# Antibody variants against the divalent-cation tolerance protein CutA

Let us begin with a glutamate. It sits between a tyrosine and an isoleucine in a loop of our target, the divalent-cation tolerance protein CutA, offering an antibody both its charge and its backbone. Our binder is an Fv, made of heavy-chain (HC) and light-chain (LC) variable domains. Every structure and binding effect here is computed, and none has been measured.

Target: MAKKPIIIMVMCASRKEARRIADRLLIKRLVACANIVSGVESKFWWEGKIDSASETLLMMKTVKANFKKVEAAVLSLHSYEIPEIIAAPITAGSKSYFSWIEKSVRA

Starting design: VH: QITLKESGPTLVKPTQTLTLTCTVSGFSLSSYGINWIRQPPGKALEWLGVIRFMDEKYYNAAFMSRLTITKDNSKNQVVLTMNNMDPVDTATYYCARPDKPRDKAYLGYWGQGTLVTVSS VL: DIQMTQSPSSLSASVGDRVTITCKASQDNNVPVAWYQQKPGKAPKLLIYDDDDRATGVPDRFSGSGYGTDFTFTISSLQPEDIATYFCQQLYNYRATFGQGTKLEIK

A model of the two together, with the target as the first chain:
Amino acid sequence: MAKKPIIIMVMCASRKEARRIADRLLIKRLVACANIVSGVESKFWWEGKIDSASETLLMMKTVKANFKKVEAAVLSLHSYEIPEIIAAPITAGSKSYFSWIEKSVRA
Amino acid sequence: QITLKESGPTLVKPTQTLTLTCTVSGFSLSSYGINWIRQPPGKALEWLGVIRFMDEKYYNAAFMSRLTITKDNSKNQVVLTMNNMDPVDTATYYCARPDKPRDKAYLGYWGQGTLVTVSS
Amino acid sequence: DIQMTQSPSSLSASVGDRVTITCKASQDNNVPVAWYQQKPGKAPKLLIYDDDDRATGVPDRFSGSGYGTDFTFTISSLQPEDIATYFCQQLYNYRATFGQGTKLEIK
Repeated sequence: MAKKPIIIMVMCASRKEARRIADRLLIKRLVACANIVSGVESKFWWEGKIDSASETLLMMKTVKANFKKVEAAVLSLHSYEIPEIIAAPITAGSKSYFSWIEKSVRA
Repeated sequence: QITLKESGPTLVKPTQTLTLTCTVSGFSLSSYGINWIRQPPGKALEWLGVIRFMDEKYYNAAFMSRLTITKDNSKNQVVLTMNNMDPVDTATYYCARPDKPRDKAYLGYWGQGTLVTVSS
Repeated sequence: DIQMTQSPSSLSASVGDRVTITCKASQDNNVPVAWYQQKPGKAPKLLIYDDDDRATGVPDRFSGSGYGTDFTFTISSLQPEDIATYFCQQLYNYRATFGQGTKLEIK
């Protein structure tokens, strides 16, 4: 359970923000890797209207036990009042990749 | 049009409590936090605290024992209360809002400020 | 708590000069800075955010950069209307910290 691999997704205001958050989490060994995808067109409900933004997706792999620590670090660094920080289980993957995730992070 | 305006007394005696009101227009306090910043004459900006749209509050540690920030969304008002005023608290007091929707970091909208003098 | 130390505290320069102001954070939280201009009797105006992004309507003679704990604000060619006090600012863990300011005057 604590060692189960998860993907954490964080929506960032910019590529620079995504890089700063990713670098910090990697240095702390809270995540094993980070993928940064620029050019995300986001649409969402805000104040009763559909709003839009150009954002950057930060996608990270780690273990379930680290979610709260990742969440706390993201909240302290993120420019948004309510940043999107969500996780999904990785239900399948190669054994060697899962072992690498576990050994790369500090739970 | 987005506006913030500070109002309240301009003269306060030492030991008294200061109450300042920030009245906002052109946006909802349910979507933006409001920061309070002060500036003693000729000196640096000092961040005092923030009330977020979900009523969470964060204060500068130097002031937290005597500082309270509250709000009333229906009146579009945020209230700063600062107890036990001292002449060193003489400053221009500003309220400010983040520049962009969902942003907390970069204060793009400021009130004009109100000078509060603390003297006997 | 982060402390932001600005230098110089005051500066005199001629129209057309390149002006550089620095800001040093007391610790490296991997957090960007913003820069504000304050003219006498006025509220501060946001010029630069996210280290090097100009706010809307800010002329391109204003620029910023930074790495680690060391941040720089530059006016490439000083204009008479640039007489002001300049402040750096970080936000970490929901708390903002301003530098002590740099007063800029024209010779």

Numbering is sequential along each chain, rather than by an antibody scheme, and residues without HC or LC belong to CutA. Our glutamate is Glu81. The HC meets its loop and the strand residues Phe44 and Trp46, while the LC faces helices bearing Lys16, Arg20, Arg24, Ser76 and Leu77. Each variant is made from the working design, the best so far, and its mutations are kept only if it ranks higher.

1. HC S30N with HC K104V is predicted to be tolerated, leaving the working design as it is. HC position 30, in CDR-H1, makes no lasting contact either way. In CDR-H3, valine keeps the backbone hydrogen bond to Ser79 but loses lysine's bonds to the Leu75 and His78 backbones, along with some packing. Those extra contacts appear dispensable in this setting.

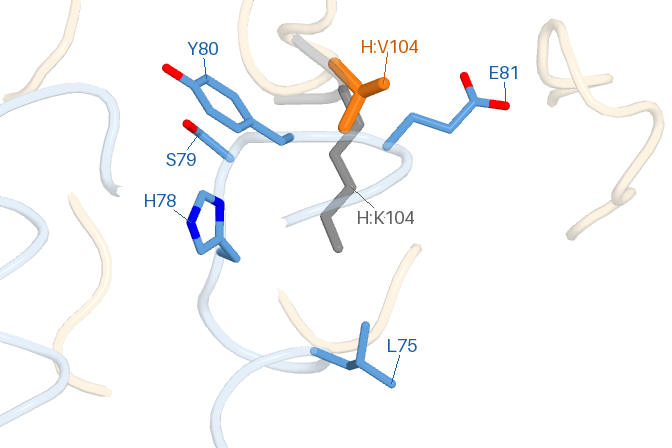
HC K104V beside Leu75 and His78 to Glu81, with the old side chain gray, the new one orange and target residues blue. Only one of the repeated predictions is pictured each time, with dashes for its possible hydrogen bonds; the description keeps to bonds found in a majority of the models.

2. HC R102H, in CDR-H3, is predicted to weaken binding. The arginine lies against Phe44, Trp46 and Tyr80, forms a salt bridge with Glu55 and pairs its backbone with that of Glu81. The histidine variant cannot be placed reliably, so we can only infer that a shorter, mostly neutral side chain struggles to serve both the rings and the acid.

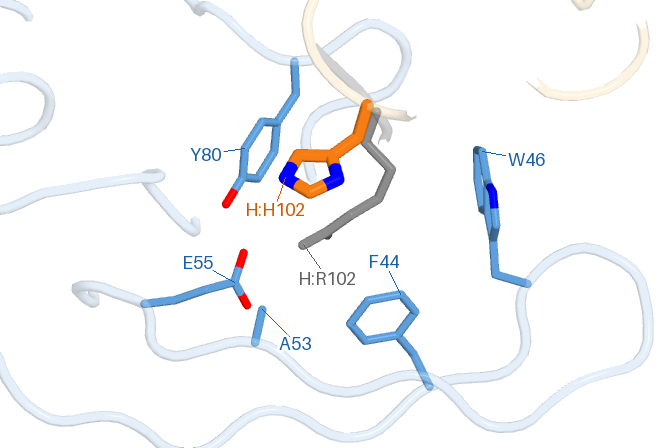
HC R102H with Phe44, Trp46, Glu55 and Tyr80.

3. Together, HC R52H and LC N29E are predicted to strengthen binding greatly. In CDR-H2, histidine still rests against Glu81 but gives up arginine's salt bridge and hydrogen bond, while the HC Phe53 backbone gains a bond to that glutamate. In CDR-L1, an asparagine that only grazes Arg24 and Leu77 becomes a glutamate salt-bridged to Arg24. We cannot divide the credit, and both mutations enter the working design.

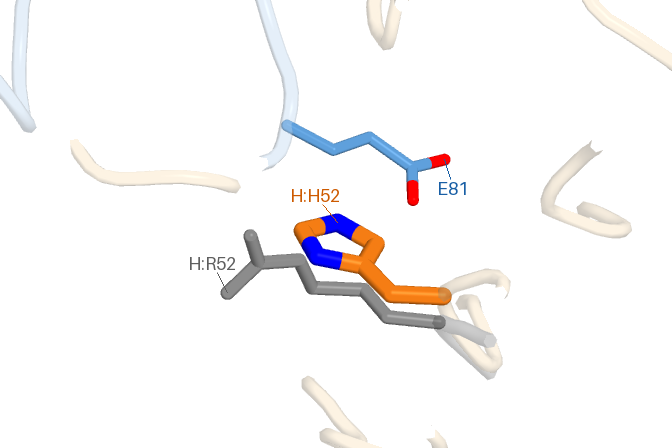
HC R52H beside Glu81.

4. For HC S31W with HC D103N, binding is predicted to stay about the same. The CDR-H1 tryptophan touches Trp46 and Glu47, as serine does, but loses the hydrogen bond to Glu47, which HC Tyr32 now supplies. In CDR-H3, asparagine settles against Ser79, which aspartate hardly reaches. These exchanges may simply balance, and we keep neither mutation.

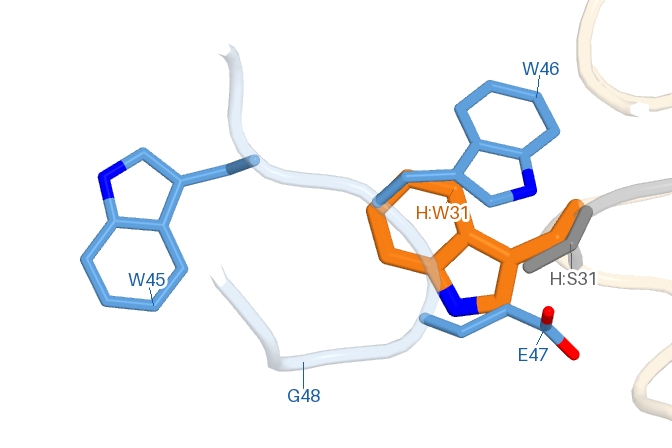
HC S31W near Trp46 and Glu47.

5. LC D50L is predicted to be damaging. This CDR-L2 aspartate forms salt bridges with Lys16 and Arg20, whereas leucine only brushes Lys16. LC Asn30 and LC Asp51 pick up contacts with Arg20, but apparently these cannot make up for a hydrocarbon side chain facing a positively charged helix.

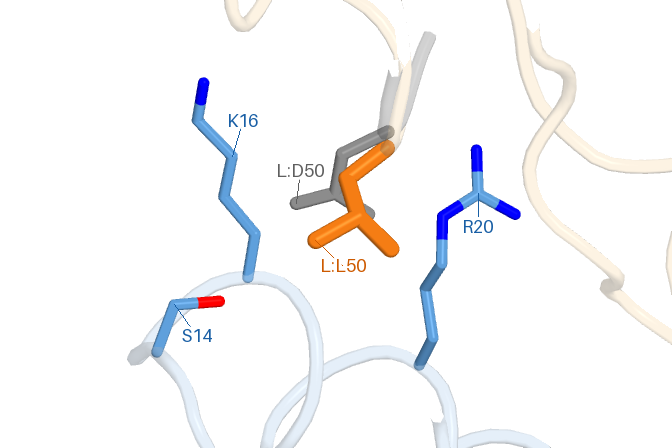
LC D50L with Ser14, Lys16 and Arg20.

6. HC G33K, in CDR-H1, is predicted to weaken binding sharply. Lysine gains a salt bridge with Glu81, which sounds attractive. However, the backbone hydrogen bonds to Glu81 from HC Gly33 and HC Phe53 both disappear. A side chain here probably crowds the glutamate away from these backbone partners.

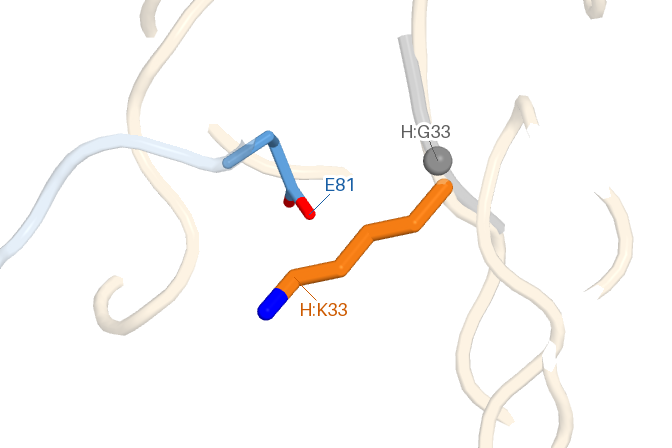
HC G33K beside Glu81.

7. Combining HC R102I with LC Y92Q is predicted to be severely damaging. No dependable structure emerges, so consider what is removed: the arginine that spans the aromatic patch and reaches Glu55, and a CDR-L3 tyrosine lying against Ser76 and Leu77. Isoleucine lacks the charge and glutamine lacks the ring, and either loss could matter.

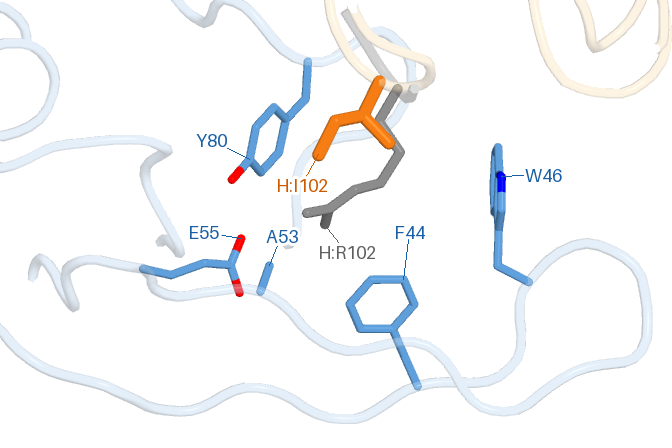
HC R102I with Phe44, Trp46, Glu55 and Tyr80.

8. With HC G33K and LC N93Q, binding is predicted to weaken greatly. Both original residues bond through their backbones, the glycine to Glu81 and the CDR-L3 asparagine to Ser76. The new arrangement is too uncertain to describe. Since HC G33K alone carries a large predicted penalty, we learn little about the glutamine.

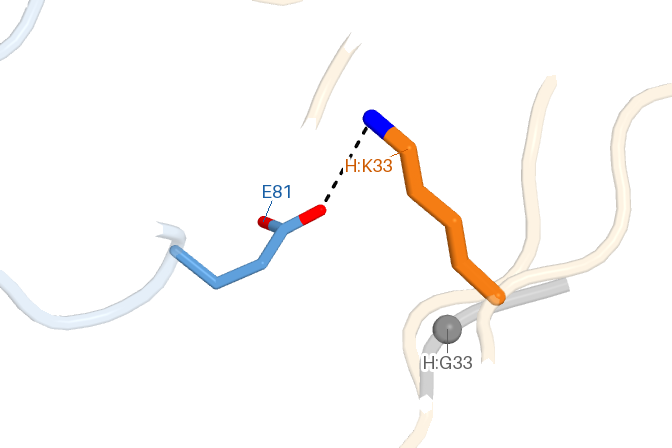
HC G33K shown with Glu81.

9. LC D50N plus LC Y92V is predicted to be highly damaging. Asparagine keeps aspartate's shape without the charge that pairs with Lys16 and Arg20, and valine offers Ser76 and Leu77 much less surface than tyrosine. Both are plausible causes, but we have no trustworthy model of the new contacts.

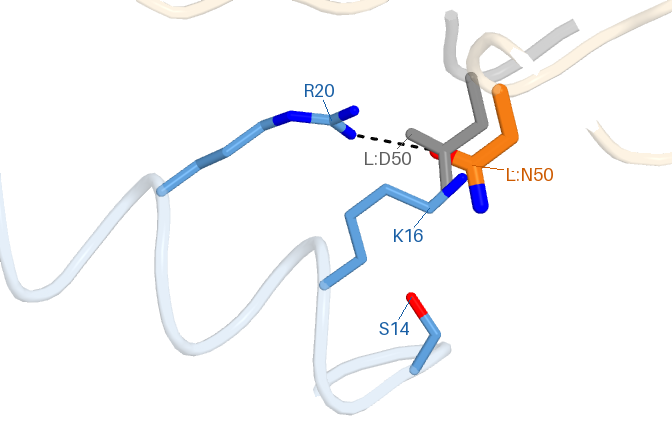
LC D50N with Ser14, Lys16 and Arg20.

10. The pair HC G33D and LC Y94S is predicted to weaken binding. Aspartate puts a negative charge beside Glu81, and the backbone bonds from HC positions 33 and 53 are lost again. In CDR-L3, serine gives up tyrosine's faint contact with Leu75, which may contribute. Because both charges at HC position 33 disrupt the same bonds, lack of room seems the common problem.

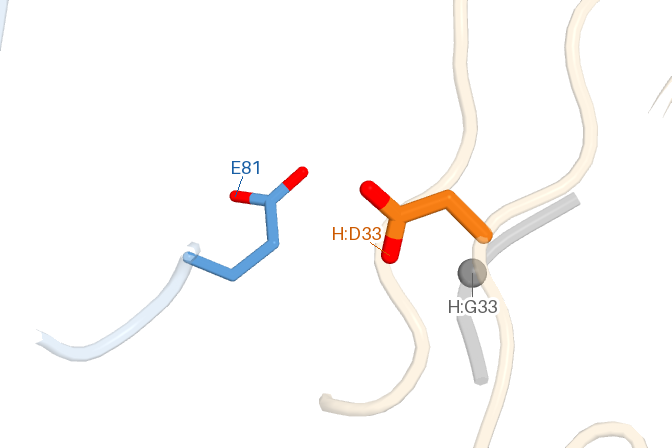
HC G33D beside Glu81.

11. HC F53I is predicted to be advantageous, and it joins the working design. Like phenylalanine, this CDR-H2 isoleucine touches Trp46, Glu81 and Ile82 and bonds to Glu81 through its backbone, so its own contacts do not explain the gain. The smaller residue may let the interface settle: HC Ser31 trades packing for a hydrogen bond with Trp46, HC Arg102 pairs with target Asp51, and LC Asp51 pairs with Arg20.

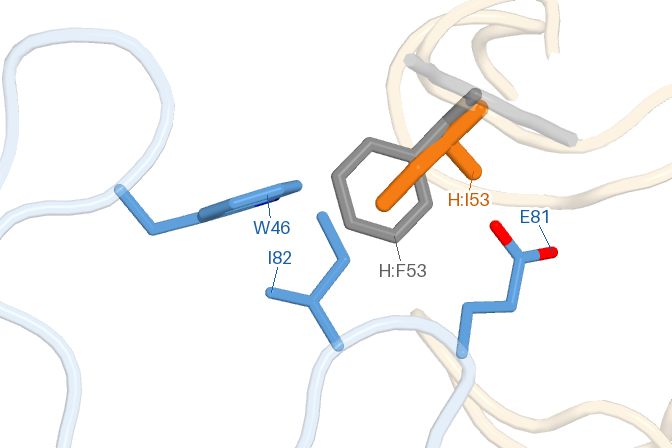
HC F53I among Trp46, Glu81 and Ile82.

12. HC S30T and HC D103H are jointly predicted to strengthen binding, and we carry both forward. Threonine preserves the hydrogen bond that serine now makes to Glu47. Histidine lies against Ser79 and Tyr80, where aspartate makes only glancing contact. That closer fit is a plausible explanation, though neither mutation is tested alone.

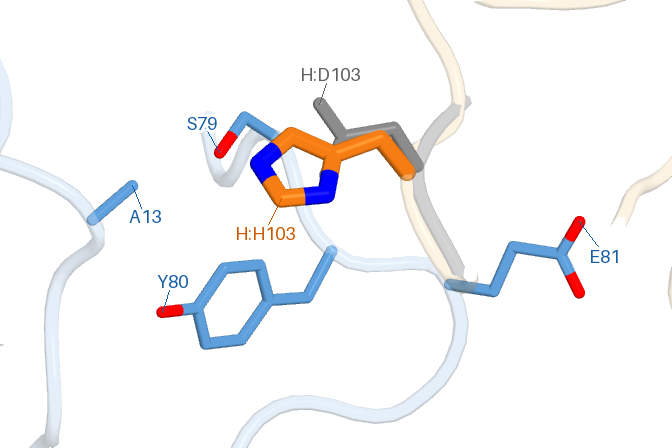
HC D103H with Ala13, Ser79, Tyr80 and Glu81.

13. Within CDR-H3, HC R102N with HC K104I is predicted to weaken binding severely. Asparagine keeps Trp46 and gains contact with Ile82, but loses Phe44 and the salt bridge to target Asp51. Isoleucine packs much as lysine does, without its bonds to Leu75 and His78. Both backbones stay paired with the target. Given the earlier tolerance of HC Val104, losing the arginine is the likelier cause.

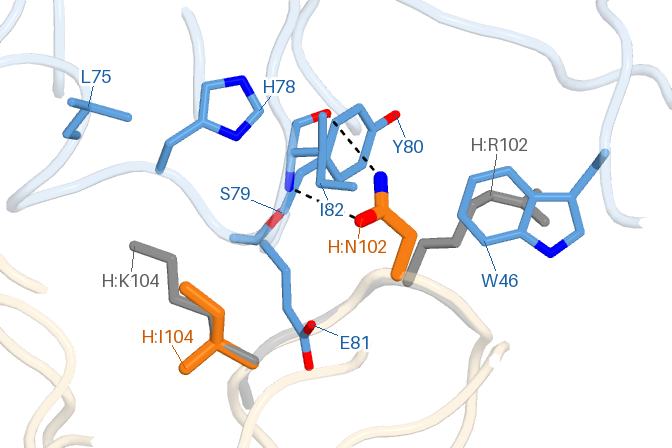
HC R102N and HC K104I with Trp46, Leu75 and His78 to Ile82.

14. In CDR-L3, LC N93I with LC Y94K is predicted to be very damaging. Isoleucine touches Leu75 and Ser76 but loses asparagine's backbone pairing with Ser76, and lysine fails to keep tyrosine's contact with Leu75. LC Tyr92 also leaves Leu77, suggesting that the two mutations together unsettle this loop on the helix.

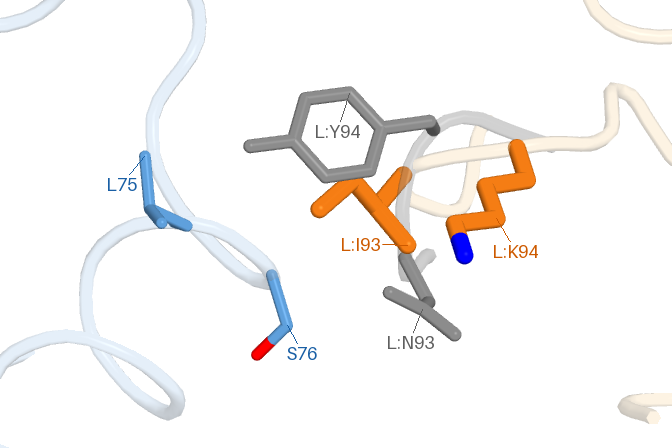
LC N93I and LC Y94K beside Leu75 and Ser76.

15. LC E29Y is predicted to be tolerated, with no clear gain, so the glutamate stays. Its salt bridge to Arg24 gives way to tyrosine packing against the same residue. Aromatic rings often sit well against arginine, so one kind of contact may substitute for the other.

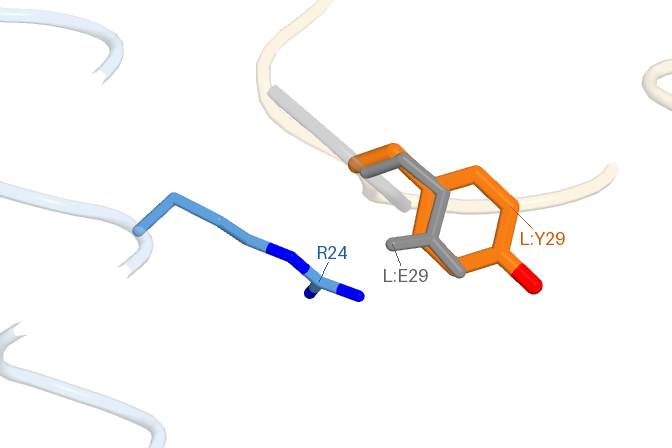
LC E29Y beside Arg24.

The best design overall carries HC S30T, HC R52H, HC F53I, HC D103H and LC N29E. It is predicted to bind far more strongly than the start, and its interface is modelled with confidence.

Final design: VH: QITLKESGPTLVKPTQTLTLTCTVSGFSLTSYGINWIRQPPGKALEWLGVIHIMDEKYYNAAFMSRLTITKDNSKNQVVLTMNNMDPVDTATYYCARPDKPRHKAYLGYWGQGTLVTVSS VL: DIQMTQSPSSLSASVGDRVTITCKASQDENVPVAWYQQKPGKAPKLLIYDDDDRATGVPDRFSGSGYGTDFTFTISSLQPEDIATYFCQQLYNYRATFGQGTKLEIK

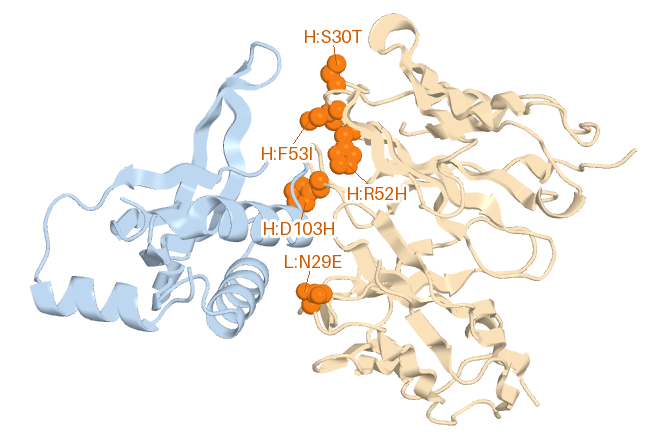
The whole final complex, with CutA pale blue, the antibody pale orange and side chains that differ from the start as orange spheres.

So what does CutA want? Around Glu81, the predictions favor backbone hydrogen bonds and room to make them: glycine at HC 33, isoleucine over phenylalanine at HC 53, and histidine at HC 52, though that histidine is tested only in a pair. Against Phe44 and Trp46 they favor HC Arg102, which can cover the rings and reach a nearby acid. HC His103 and HC Thr30 are favored together, while HC positions 31 and 104 appear more forgiving.

On the LC, the predictions favor acidic CDR-L2 residues, notably LC Asp50, facing Lys16 and Arg20, and either glutamate or tyrosine at LC 29 facing Arg24. They also favor keeping LC Tyr92, LC Asn93 and LC Tyr94 along Leu75 to Leu77, although that evidence comes from paired mutations. They argue against replacing HC Arg102, removing the charge of LC Asp50, or putting a charged side chain at HC 33, even one that complements Glu81.